A glutamate on a strand of Clostridium dCTP deaminase lies amid the site considered here, with hydrophobic side chains and a few positive charges around it. The binder is an antibody Fv with a heavy chain (HC) and a light chain (LC), each numbered sequentially. All structures and binding changes described here are computer predictions, not measurements.

Target: MILSGKEIKRKLGKEIVIEPFNEEQLNPNSYNLRLHNELLVYDESILDMKKENKFKKLLIPEEGLVLETGKLYLGRTVEFTGTDKYVPMLEGRSSIGRLGLFIHVTAGFGDVGFQGFWTLEIFCVQPIKIYSGVEICQIYYHSIEGEYDEYCSGKYQNNEGVQPSLLYKDFKS

Starting design: VH: EVQLQQSGAELVKPGASVKLSCTASGFDFRENFIHWVKQRPEQGLEWIGRIIPGLGITRYDPKFQGKATITADTSSNSAYLQVSSLTSEDTAVYYCARFLHEYSAMDYWGQGTSVTVSS VL: DIQMTQTTSSLSASLGDRVTISCRASQDIFNYLNWYQQKPDGTVKLLIYYAKKLQSGVPSRFSGSGSGTDYSLTISNLEQEDVATYFCQQSEGYPLTFGGGTKLEIK

The glutamate is target E19, which starts out in a salt bridge with HC R50. Binder residues are marked HC or LC, and unmarked residues belong to the target. Each round mutates the parent, meaning the best design so far, and is judged against it.

Problem: Round 1 makes LC F30→S in CDR-L1. What happens to predicted binding?

Solution: It is reduced, and the parent stays. The phenylalanine rests against G133 in a target loop, whereas serine gives up that contact and hydrogen-bonds to R34. Glycine leaves its backbone open for a ring to lie on, and a small polar contact seems a poor substitute.

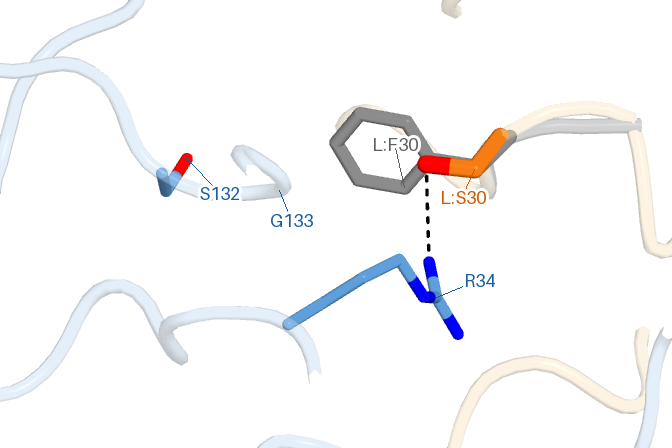
LC F30→S near R34, S132 and G133, with the old side chain gray, the new one orange and target residues blue. The close-ups each come from a single predicted structure, whose polar contacts are dashed; the text follows the consensus of the predictions, so the two can differ.

Problem: Round 2 combines HC R59→Y in CDR-H2 with LC Y32→T in CDR-L1. How does the pair fare?

Solution: Predicted binding is reduced, so neither is kept. HC R59 lies against F80 and forms a salt bridge with E160, while its replacement only packs against E160. LC Y32 covers P20, F21, N22 and R34 and hydrogen-bonds to Q25, but threonine makes no lasting contact. Nearby, HC I57 reaches F80, and LC Y50 moves its hydrogen bond from N22 to the F21 backbone. Losing the broad tyrosine contact is a plausible cause, though this round cannot separate the mutations.

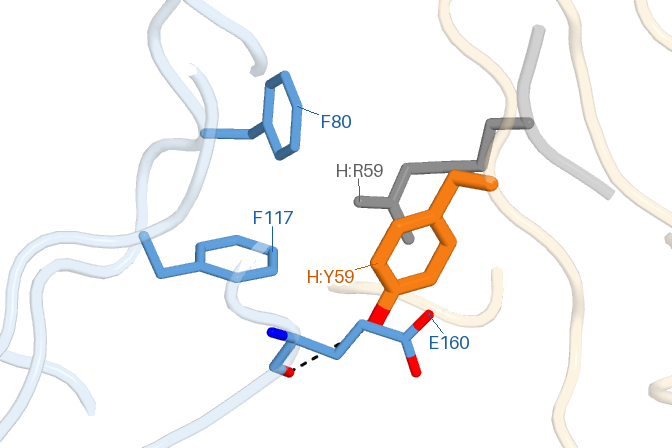
HC R59→Y near F80, F117 and E160.

Problem: Round 3 tries HC E31→D in CDR-H1. What does the shorter side chain do?

Solution: Predicted binding is essentially unchanged, and the parent is retained. Both acids touch K14 and form a salt bridge with it. A flexible lysine in a loop can probably meet a carboxylate at either length.

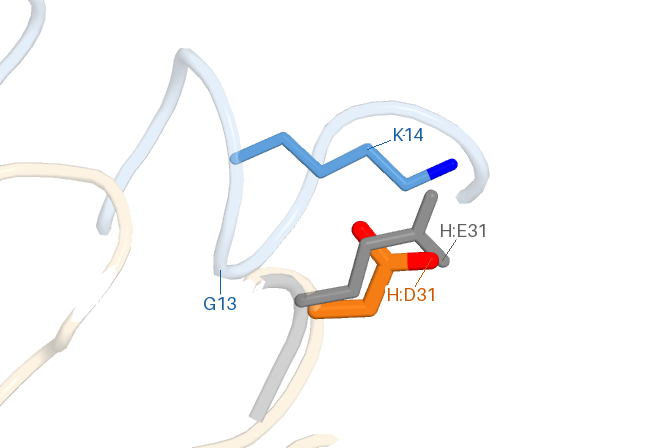
HC E31→D beside G13 and K14.

Problem: Round 4 introduces LC E92→Q in CDR-L3. How does the amide compare with the acid?

Solution: It reduces predicted binding and is dropped. The salt bridge to R34 becomes a neutral hydrogen bond, and an added contact between LC F30 and S132 does not compensate. Since the two side chains are nearly the same size, the missing charge is the likely cause.

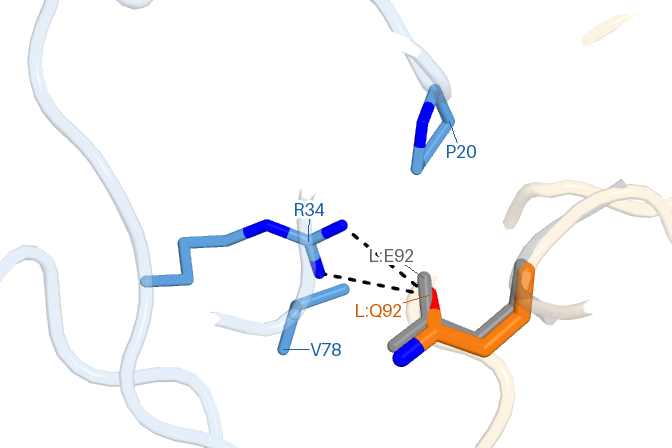
LC E92→Q near P20, R34 and V78.

Problem: Round 5 makes HC I57→F in CDR-H2. What follows?

Solution: Predicted binding stays about level, so isoleucine remains. It touches Q115, and phenylalanine extends that contact to V17 and G82. There is evidently room for a ring, but the added contacts bring no clear benefit.

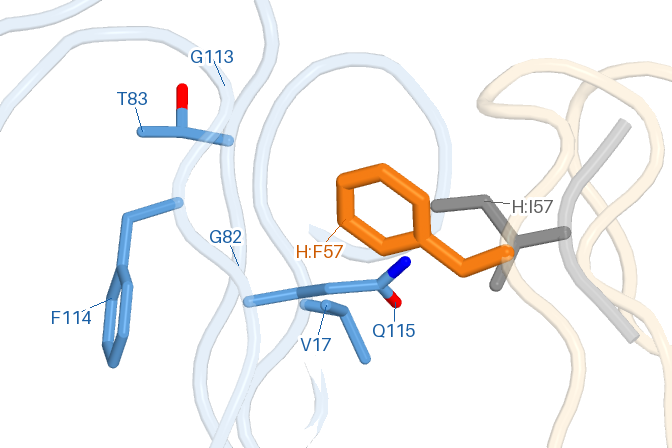
HC I57→F among V17, G82, T83, G113, F114 and Q115.

Problem: Round 6 pairs HC R50→K in CDR-H2 with HC S104→L in CDR-H3. What is the result?

Solution: Predicted binding is greatly reduced, and both are discarded. In the parent, HC R50 pairs with E19 and HC S104 hydrogen-bonds to the F21 backbone. The variant cannot be placed reliably on the target, so its contacts are unknown. Lysine lacks arginine's forked hydrogen-bonding group, and leucine replaces a hydroxyl with bulk. Either or both could be responsible.

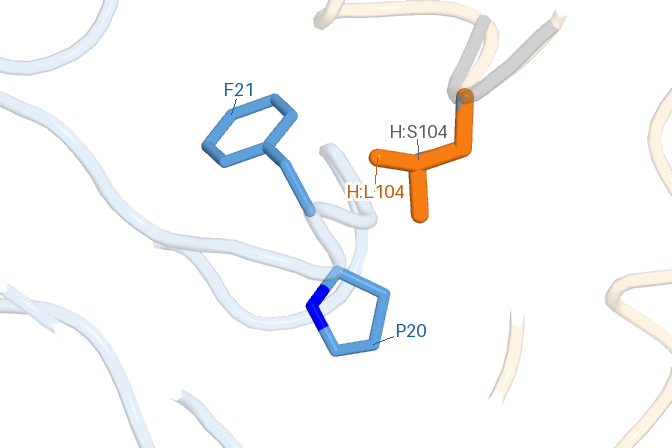
HC S104→L near P20 and F21, with the variant laid onto the parent's pose.

Problem: Round 7 tests LC Y32→P in CDR-L1. How does predicted binding respond?

Solution: It is sharply reduced, leaving the parent in place. The tyrosine spans P20, F21, N22, Q25 and R34, while the proline variant yields no trustworthy binding arrangement. Proline removes the aromatic ring and hydroxyl and also constrains the backbone, so lost contact and a distorted loop are both possible explanations.

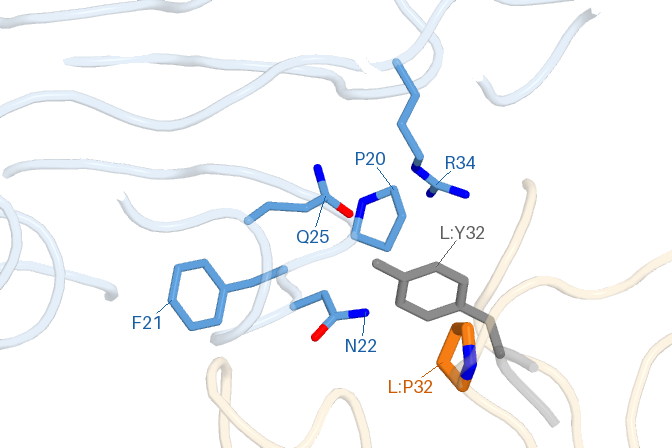
LC Y32→P near P20, F21, N22, Q25 and R34.

Problem: Round 8 makes HC E31→S/LC E92→D, in CDR-H1 and CDR-L3. What do they do together?

Solution: Together they reduce predicted binding and are set aside. HC S31 still touches K14 but cannot form a salt bridge, while LC D92 keeps the bridge to R34. The lost charge pair is the more obvious suspect, although the shorter LC acid may also contribute.

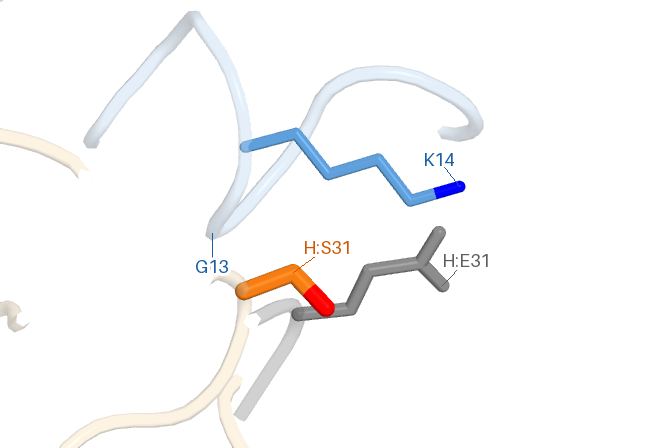
HC E31→S beside G13 and K14.

Problem: Round 9 tries LC S91→N in CDR-L3. What is the effect?

Solution: There is no clear change in predicted binding, and the parent stands. Both residues only graze P20. Elsewhere, HC E102 gains packing and a salt bridge with K9 but also approaches the like-charged E23, effects that may cancel.

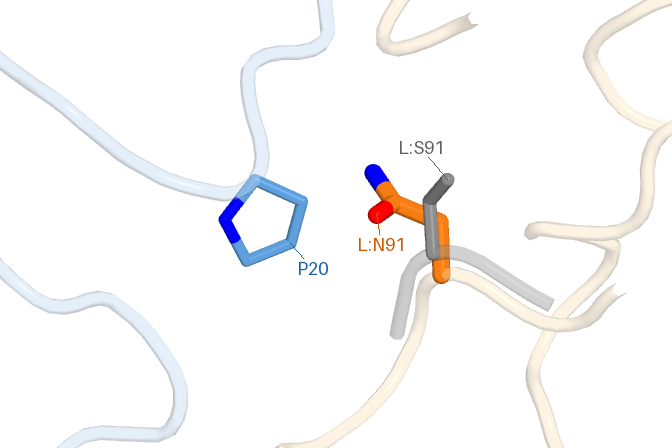
LC S91→N beside P20.

Problem: Round 10 combines HC R59→Y in CDR-H2 with HC H101→F in CDR-H3. How does this design compare?

Solution: Predicted binding is improved, and it becomes the parent. HC Y59 keeps the F80 contact without the salt bridge to E160. HC H101 touches L12 and I18 and hydrogen-bonds to the I18 backbone, whereas phenylalanine settles against L12 and F21. HC L55 also gains contact with E15, and HC S104 loses its hydrogen bond to F21.

Better hydrophobic packing may outweigh the lost polar bonds, but neither mutation is tested alone. HC R59→Y also appears in round 2, so its partner mutation clearly matters to the result.

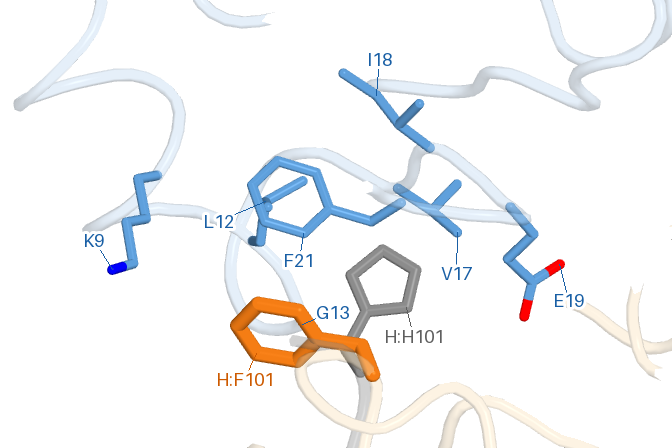
HC H101→F among K9, L12, G13, V17, I18, E19 and F21.

Problem: Round 11 makes LC Y94→F in CDR-L3. What does removing the hydroxyl do?

Solution: The change improves predicted binding and is carried forward with the two HC mutations. Tyrosine packs against E19 and hydrogen-bonds to it. Phenylalanine loses the bond, keeps the packing and adds F80. With HC R50 already pairing with E19, the hydroxyl may be worth less than a nonpolar contact between rings.

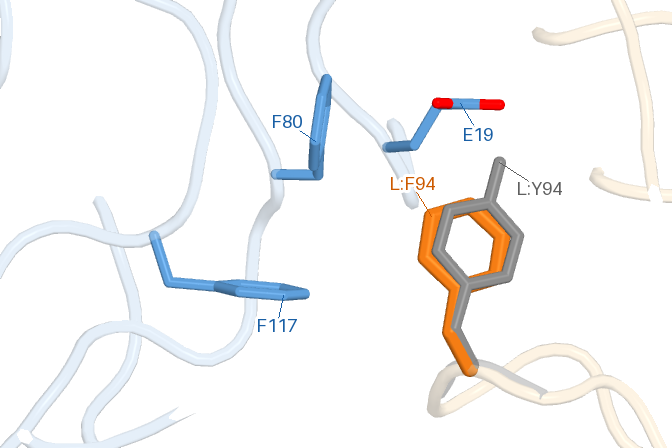
LC Y94→F near E19, F80 and F117.

Problem: Round 12 introduces HC E31→Q in CDR-H1. Where does predicted binding go?

Solution: It is reduced, so glutamate stays. Glutamine still lies against K14, but the salt bridge is gone. Aspartate is tolerated here, while this amide and the serine-containing pair both lose ground, suggesting that charge matters more than length.

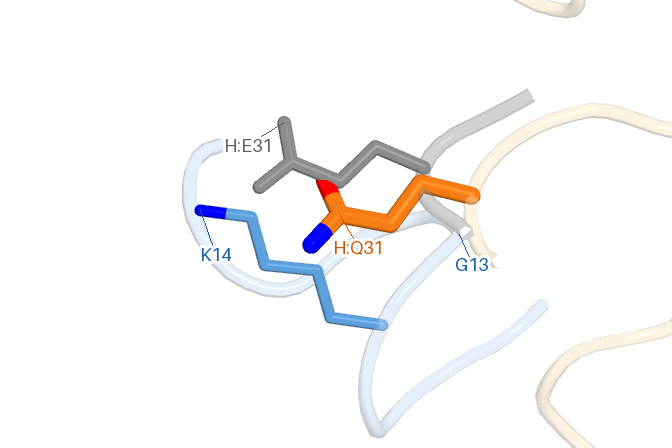
HC E31→Q beside G13 and K14.

Problem: Round 13 tests HC S104→M in CDR-H3. What happens?

Solution: A large reduction in predicted binding rules it out. In this parent, serine only brushes P20 and F21, while methionine packs against P20. That added contact does not explain the loss. Crowding is one possibility, consistent with the leucine-containing variant of round 6, although that round leaves the role of HC R50→K unresolved.

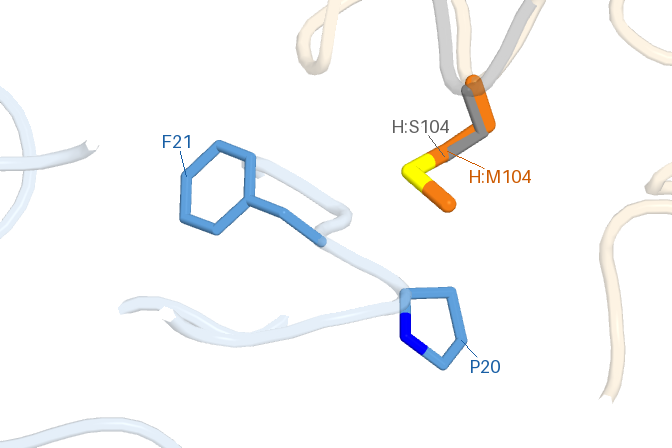
HC S104→M near P20 and F21.

Problem: Round 14 makes HC F101→Y in CDR-H3. What does adding a hydroxyl do?

Solution: Predicted binding is reduced, and phenylalanine is retained. Tyrosine keeps L12 and F21, adds I18 and hydrogen-bonds to its backbone, as the original histidine does. The contacts alone do not account for the decline. Perhaps burying a polar group among these hydrophobic residues costs more than the bond returns.

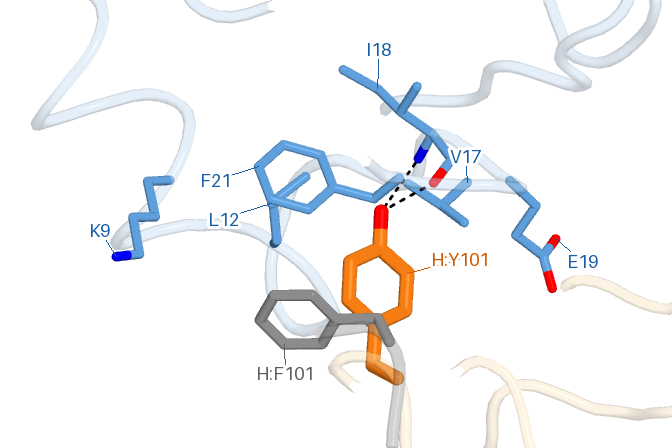
HC F101→Y among K9, L12, V17, I18, E19 and F21.

Problem: Round 15 tries LC F30→G in CDR-L1. How does it fare?

Solution: Predicted binding is greatly reduced, so the parent is kept. The G133 contact disappears with nothing stable in its place, and HC L55 loses contact with V17. As with serine, the missing ring probably matters, and glycine may also loosen the loop.

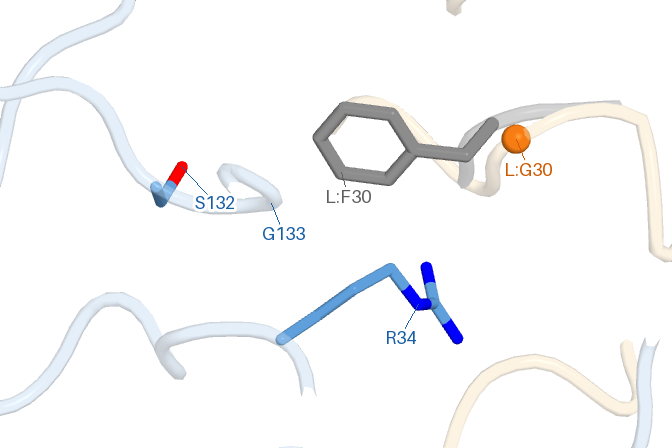
LC F30→G near R34, S132 and G133.

The best design overall comes from round 11 and carries HC R59→Y/HC H101→F/LC Y94→F. Its predicted binding is greatly improved over the start, with moderate confidence in the modelled interface.

Final design: VH: EVQLQQSGAELVKPGASVKLSCTASGFDFRENFIHWVKQRPEQGLEWIGRIIPGLGITYYDPKFQGKATITADTSSNSAYLQVSSLTSEDTAVYYCARFLFEYSAMDYWGQGTSVTVSS VL: DIQMTQTTSSLSASLGDRVTISCRASQDIFNYLNWYQQKPDGTVKLLIYYAKKLQSGVPSRFSGSGSGTDYSLTISNLEQEDVATYFCQQSEGFPLTFGGGTKLEIK

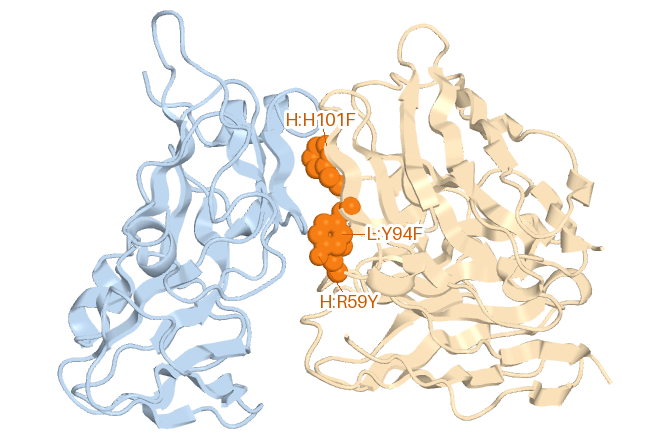
The whole final complex, with the target pale blue, the binder pale orange and side chains that differ from the start as orange spheres.

Against this target, the predictions favor charge pairs combined with aromatic packing. K14 suits either acid at HC 31, and R34 suits glutamate at LC 92. E19 keeps HC R50 as its partner, though that arginine is never changed alone.

The favored rings are phenylalanine at HC 101 against L12 and F21, at LC 94 against E19 and F80, and at LC 30 against G133. Tyrosine is retained at LC 32 over P20, and HC Y59 lies on F80, F117 and E160 in the best design, its separate contribution unknown. HC 57 and LC 91 tolerate the alternatives tried.

The predictions argue against neutralizing the two acids, stripping the rings from CDR-L1, enlarging HC S104, or placing a hydroxyl on the ring at HC 101 or LC 94. An extra contact or hydrogen bond is not enough by itself to improve predicted binding.